Designing a minibinder for the 3'-5' exoribonuclease Rv2179c-like domain-containing protein

Target sequence: MTANIMLDIETLGTVICQIGAVYFDWTGKTGETFLVNINIKSCLDKGLEIRYRELKFWLENKNRITWDKNTIPLTYAMEKLTAFCKIEEKTCVWSHYYDLEILDIACQKLGQELPFHYSRWKDIRTLLFLSGFKREKGDVDPKTHNALDDCLYQVEYCCKAYSRLVGEKKGEKDGRI

Starting binder: MTKEEVAAFLDLIASNLPEGVRIRIRDDDDDDDADGLWLHIESSDDFDKVFAELRRLLTDPEFMAELRRRAR

A model of the two together, with the target as the first chain:
Amino acid sequence: MTANIMLDIETLGTVICQIGAVYFDWTGKTGETFLVNINIKSCLDKGLEIRYRELKFWLENKNRITWDKNTIPLTYAMEKLTAFCKIEEKTCVWSHYYDLEILDIACQKLGQELPFHYSRWKDIRTLLFLSGFKREKGDVDPKTHNALDDCLYQVEYCCKAYSRLVGEKKGEKDGRI
Amino acid sequence: MTKEEVAAFLDLIASNLPEGVRIRIRDDDDDDDADGLWLHIESSDDFDKVFAELRRLLTDPEFMAELRRRAR
Repeated sequence: MTANIMLDIETLGTVICQIGAVYFDWTGKTGETFLVNINIKSCLDKGLEIRYRELKFWLENKNRITWDKNTIPLTYAMEKLTAFCKIEEKTCVWSHYYDLEILDIACQKLGQELPFHYSRWKDIRTLLFLSGFKREKGDVDPKTHNALDDCLYQVEYCCKAYSRLVGEKKGEKDGRI
Repeated sequence: MTKEEVAAFLDLIASNLPEGVRIRIRDDDDDDDADGLWLHIESSDDFDKVFAELRRLLTDPEFMAELRRRAR
């Protein structure tokens, strides 16, 4: 039984291109996975917008695009994500804050609630900050921008950060003074 | 890119995009940098076709030279 969900999205501003998610536990074991590509026009039709910087990035990095085929409409993607998050479960949903903000904007445009209650959400960057864990620059980043692959990478380093945090708490009790 | 460069880009590509595509710029008034601009795109066509054409133009040396000339 997994205790957590890792979530990651690929965006063009507030337009959502891809959603990835995976169940995981703090040993690094992963479970059920989720990956959907989202029809960009369906986002634009709801009034979501493209930030020029992100458009420029993707146009310049075309070999890293993984979300442009086999797309589904935004509304259907959100229904599938809600089902994946299994609303009645009390698992934590981990992501960057930016991903939460973009999901919230999209749900507002759709007139629906988030796929998960706010109380389940947890911030990856806060975990890294509290643990003192530091990723090595560039060495472990995926070469493609695939939201599920990014989730798997984030699980890996978040589990390391968590282990460091738990180990520091034990040491802190011994060496407080 | 500056805002002038983005404006020249959008003006130059308007004649190269499929008919029925419109691009509107929204500026939040807090930044001179074009990287902060928001694009509202309306299209009757699949966005994949629009995206592919934008990518083709941005990799065309003659188009990019003309863009930079107009943005000056």

All structures and binding changes described here are computational predictions, not experimental observations.

What happens when the starting binder receives L37I and W38K?

Prediction: The variant comes out behind and cannot be docked reliably. In the binder's loop, L37 makes a backbone hydrogen bond with target Y52, while W38 lies against target G13, T14, E49, I50 and R51. Lysine probably cannot replace that broad ring, though either mutation could be responsible.

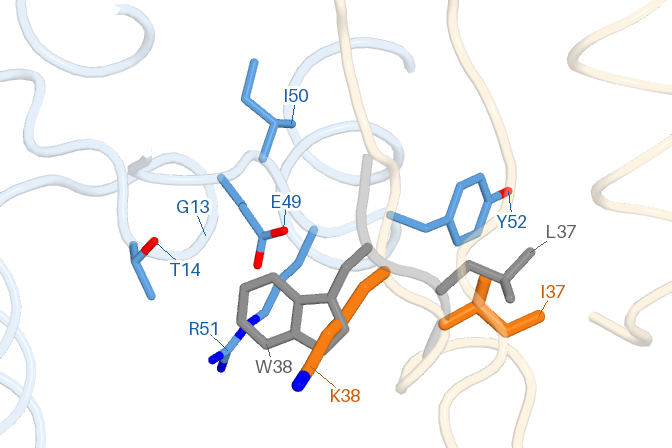
W38K and L37I near target G13, T14 and E49 to Y52, with old side chains gray, new ones orange and target residues blue. Here and below, any dashes link polar atoms that lie close in one sampled model; the discussion ignores those that don't recur across predictions.

What does the loop mutation S43L do?

Prediction: It is expected to enhance affinity greatly. Serine only grazes target K41, whereas leucine rests against both K41 and L44, although binder F47 loses L44. Leucine probably covers a nonpolar patch on this target helix. This design becomes the reference, the basis for further mutations and comparisons.

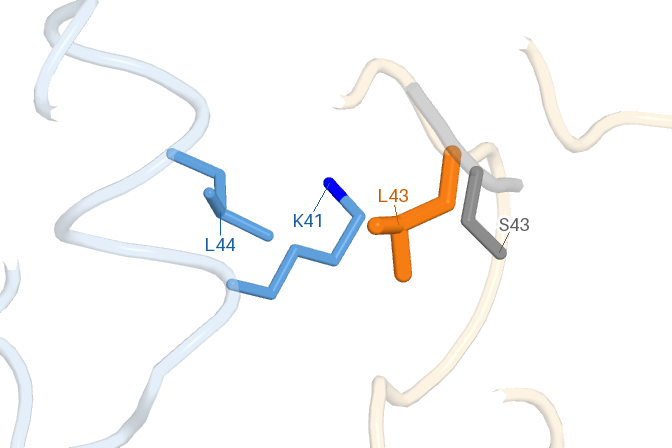
S43L beside target K41 and L44.

How do L43Y and R55S fare?

Prediction: They fall far behind, with no dependable binding mode. In the reference, L43 meets target K41 and L44, and R55 in helix 2 leans on target K62. Tyrosine may fit poorly, or serine may be too short.

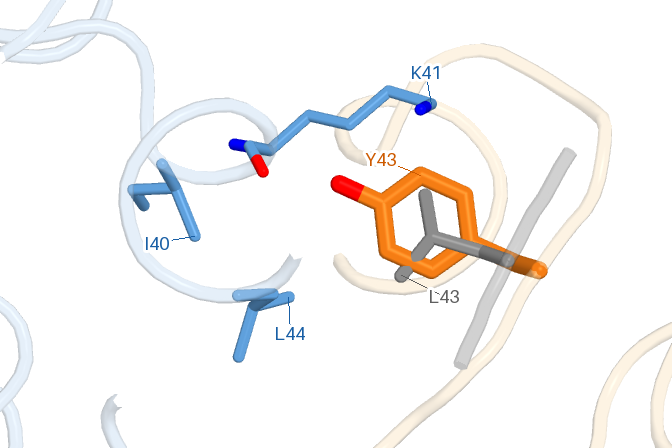
L43Y with target I40, K41 and L44.

What about V6W, D35I and I41Y together?

Prediction: Binding is predicted to be severely impaired, and the complex is uncertain. Binder V6 normally touches target Y52, and binder I41 touches target L44, so larger rings could crowd either site. Isoleucine also cannot make the salt bridge that binder D35 forms with target K56.

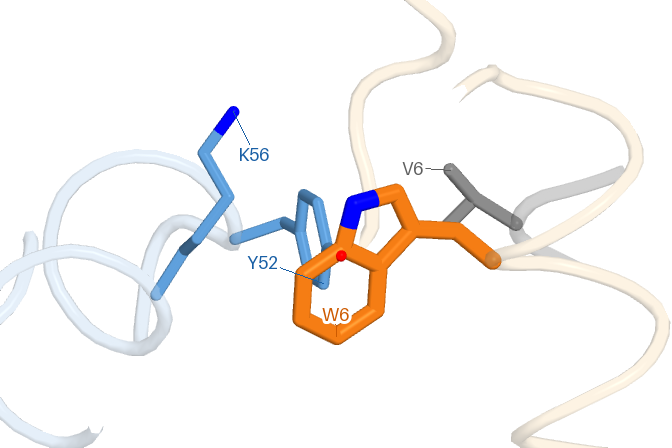
V6W, overlaid on the earlier design's pose, with target Y52 and K56.

How does the binder respond to F9V, H40A and F51L?

Prediction: Affinity is expected to drop. F51 in helix 2 spans target L55, W58, L59, K62 and I65, but leucine retains only W58. That lost coverage is a likely cause, though binder positions 9 and 40 also give up faint contacts.

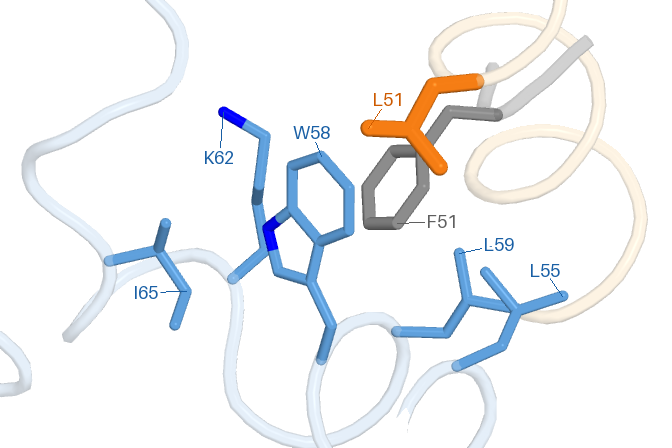
F51L among target L55, W58, L59, K62 and I65.

What follows from R26A with F51E?

Prediction: The pair comes out far behind. Alanine removes binder R26's salt bridge to target E49. Glutamate gains one to target K62 but abandons L55, L59 and I65, and binder D35's bridge to target K56 disappears too. A charge seems a poor trade in this largely hydrophobic patch.

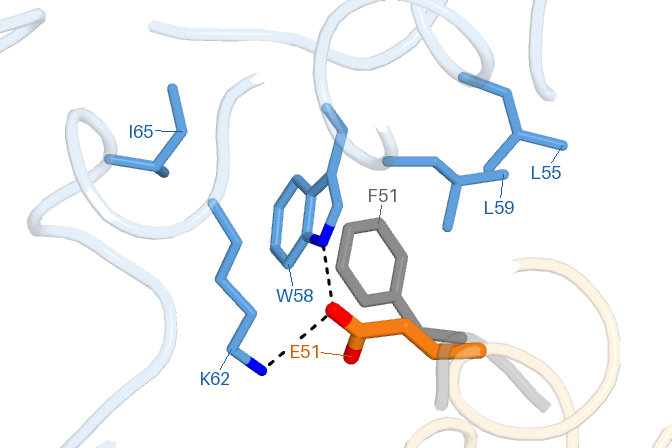
F51E facing target L55, W58, L59, K62 and I65.

What does L37G do by itself?

Prediction: It is expected to reduce affinity sharply, leaving no trustworthy docked structure. L37 bonds to target Y52 through its backbone, which glycine could also do, so the contacts do not explain this. Glycine may make the loop too flexible.

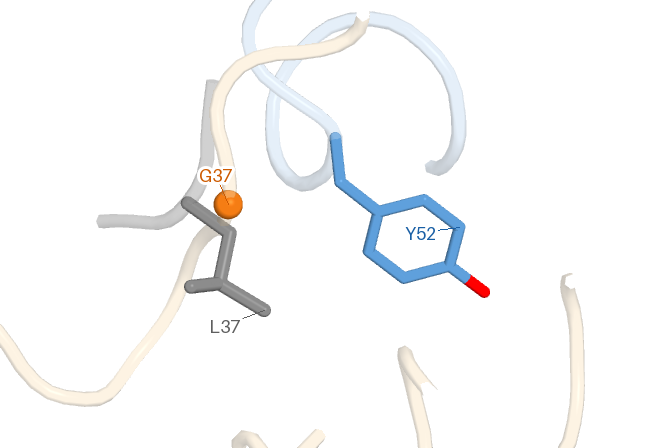
L37G next to target Y52.

How do F51Y and R55K compare with the reference?

Prediction: They come out about level, and the reference stays. Tyrosine keeps much of phenylalanine's footprint and hydrogen bonds to the backbone of target W58. Lysine still meets target K62 and bonds to target L59's backbone, while binder D35 loses its backbone bond to target R53. Keeping an aromatic ring at 51 may explain the tolerance.

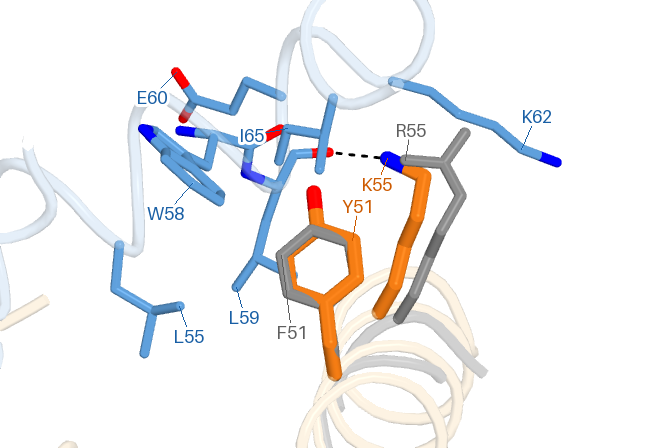
F51Y and R55K with target L55, W58, L59, E60, K62 and I65.

What is the effect of L39N and L43E?

Prediction: They are predicted to impair binding heavily, and the binder's placement is unresolved. L39 in strand 2 contacts target I50 through both backbone and side chain, and L43 covers target K41 and L44. Polar replacements probably suit these nonpolar contacts poorly.

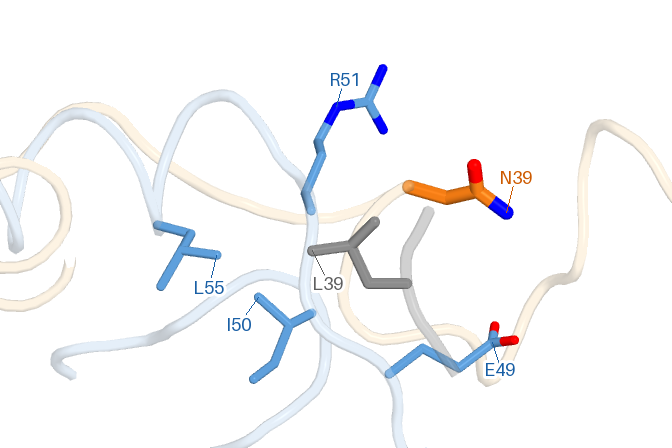
L39N, superposed on the earlier design's pose, near target E49, I50, R51 and L55.

Where do the loop mutations A34M and G36Y leave the design?

Prediction: It ends up far behind. Methionine, like alanine, merely brushes target Y52, while tyrosine adds a hydrogen bond to target R53. Binder L39 and I41 gain contacts, but F47 loses target I50 and F51 loses target I65. The bulkier loop may shift helix 2 unfavorably.

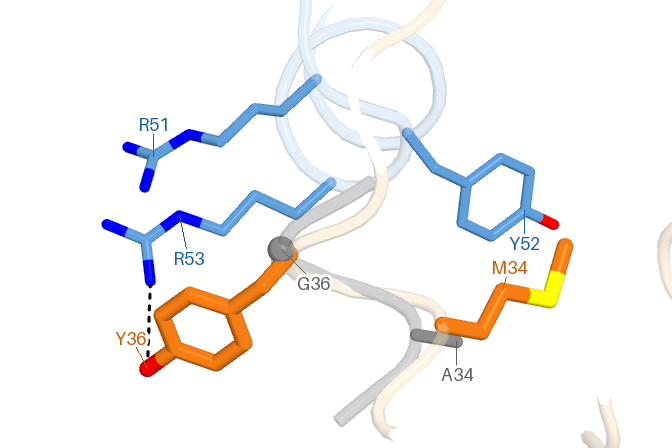
G36Y and A34M with target R51, Y52 and R53.

What happens with L39K and F47L?

Prediction: A large loss of affinity is expected, with no convincing complex. Binder L39 and F47 both rest on target I50, and F47 also reaches target I40. Adding a charge and removing a ring plausibly disrupts this hydrophobic cluster.

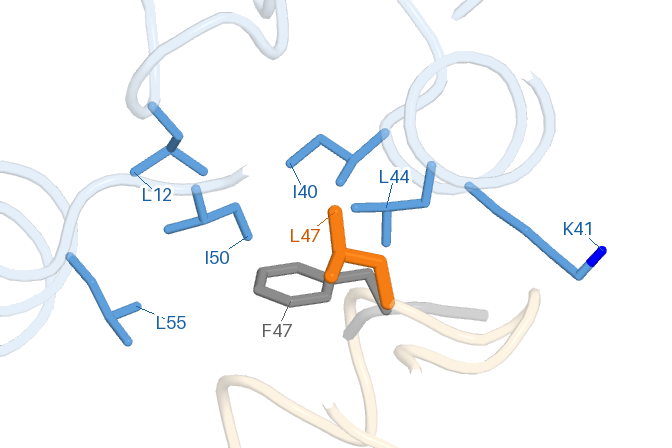
F47L, placed on the earlier design's pose, among target L12, I40, K41, L44, I50 and L55.

And L39I with L43G?

Prediction: This variant also trails by a wide margin. Isoleucine keeps the backbone bond to target I50, but its side chain moves to target Y52. Glycine gives up target K41 and L44, and binder D35 loses its bonds to target R53 and K56. New helix 2 contacts, including a salt bridge to target D68, apparently cannot compensate.

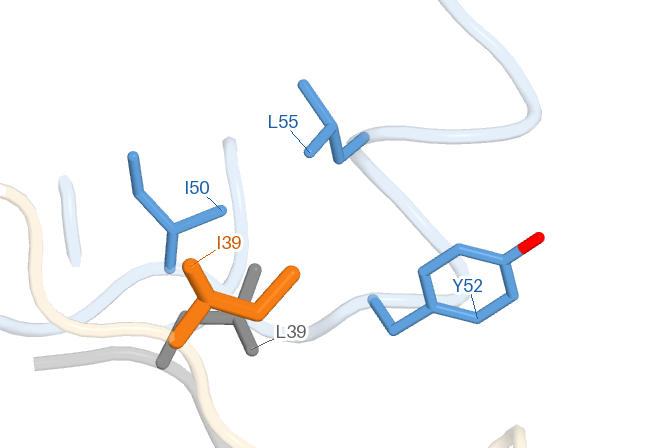
L39I with target I50, Y52 and L55.

What do L39F, R55Q and L58Y do together?

Prediction: They are predicted to improve binding. F39 keeps the contacts with target I50 and extends to target L55. Q55 touches target L59 as well as K62, while Y58 retains L59 and adds a hydrogen bond to target E60. Binder H40 also engages target L44 and G47. Broader coverage may explain the gain, but no single mutation can be credited. All three enter the new reference.

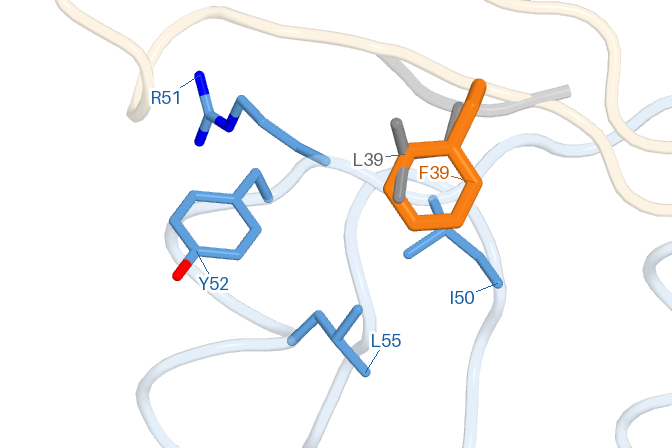
L39F beside target I50, R51, Y52 and L55.

How does the combination of V6A and K49D fare?

Prediction: It comes out behind. Alanine in helix 1 still touches target Y52, and binder position 49 in helix 2 has no lasting target contact either way. The contacts offer no clear explanation.

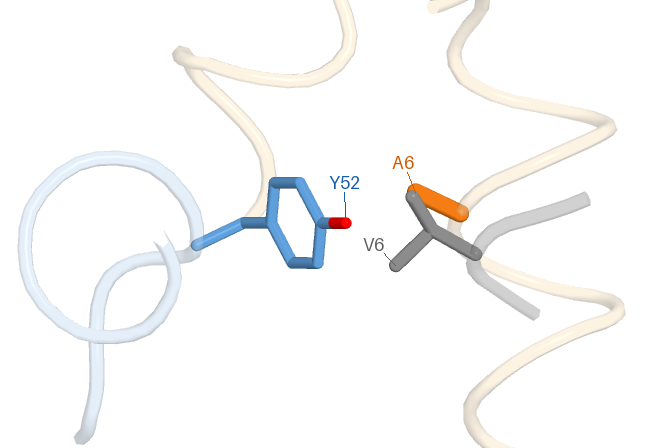
V6A next to target Y52.

What does the loop mutation D45G do?

Prediction: It is expected to reduce affinity. Both aspartate and glycine only skim target K41. Target L44 trades its side-chain packing with binder H40 for contact with binder F47, a rearrangement that does not clearly account for the loss.

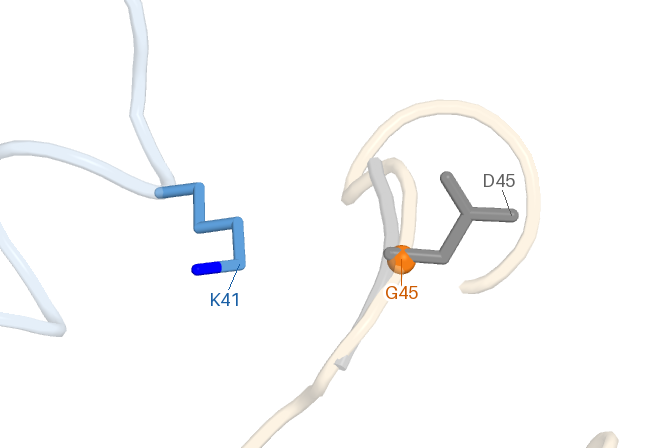
D45G near target K41.

What is the effect of F47N?

Prediction: Binding is predicted to be greatly impaired. Phenylalanine in helix 2 nestles against target L12, I40 and I50, whereas asparagine holds no stable contact. A small polar side chain probably leaves this hydrophobic site unfilled.

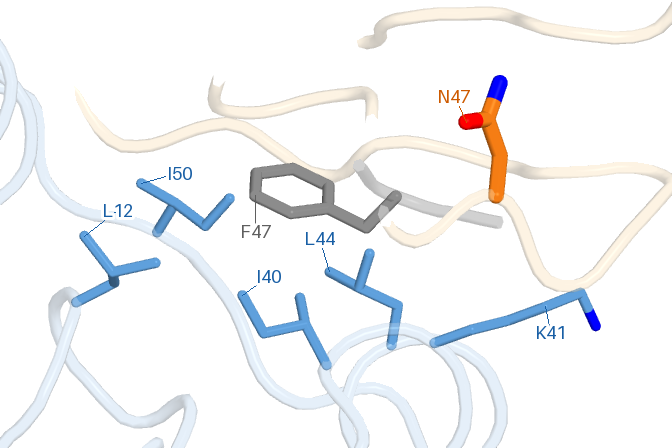
F47N among target L12, I40, K41, L44 and I50.

What happens when I13A accompanies D45G?

Prediction: The pair comes out ahead and becomes the reference. Position 13 in helix 1 has no steady target contact before or after, and G45 still only grazes target K41. However, binder F9 now reaches target L59, and Q55 bonds to that residue's backbone. Since D45G alone falls behind, I13A appears to make the difference in this pairing, perhaps by letting the helices settle differently.

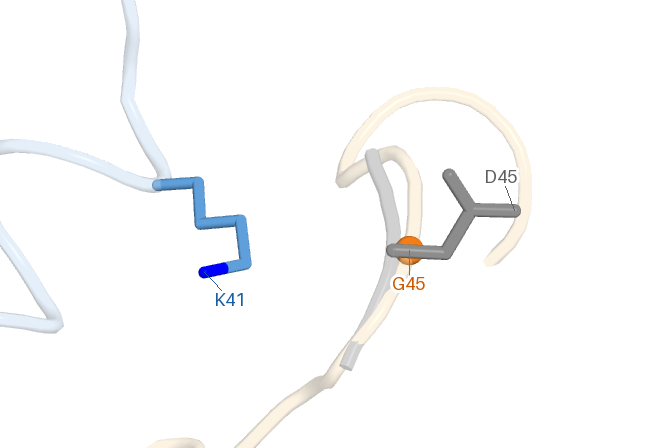
D45G beside target K41.

This last reference is the best design overall. It carries I13A, L39F, S43L, D45G, R55Q and L58Y, has a confidently modelled interface, and is far ahead of the start in predicted binding.

Final binder: MTKEEVAAFLDLAASNLPEGVRIRIRDDDDDDDADGLWFHIELSGDFDKVFAELQRLYTDPEFMAELRRRAR

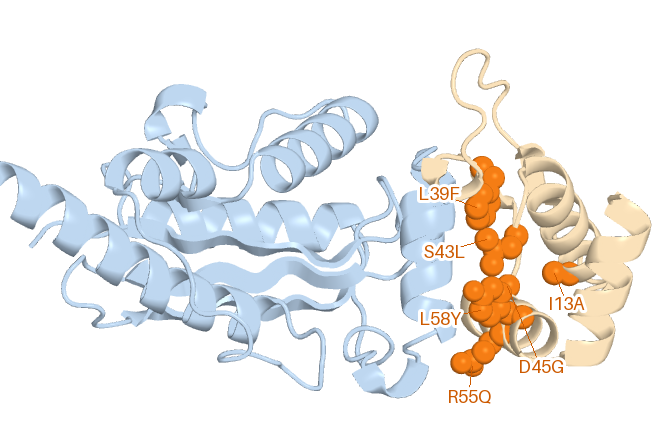
The final complex, with the target pale blue, the binder pale orange and side chains that differ from the start as orange spheres.

What does this target want from a binder?

The predictions favor hydrophobic coverage around a stretch of backbone pairing. Leucine at binder position 43 suits target K41 and L44, phenylalanine at 47 suits target L12, I40 and I50, and an aromatic ring at 51 suits target L55, W58, L59 and I65. Binder L37 and F39 bond to the backbone of target Y52 and I50, with W38 spread over the neighboring target loops.

The favored design also keeps salt bridges from binder R26 to target E49 and from binder D35 to target K56, and places Q55 and Y58 against target L59, K62 and E60. Support for these residues, as for W38 and F39, comes only from combined mutations.

The predictions disfavor glycine at 37 and asparagine at 47 and, less directly, charged or small polar residues at 39, 43 and 51 or extra bulk at 34 and 36. An added hydrogen bond or salt bridge does not by itself improve predicted binding, especially when hydrophobic contact is lost.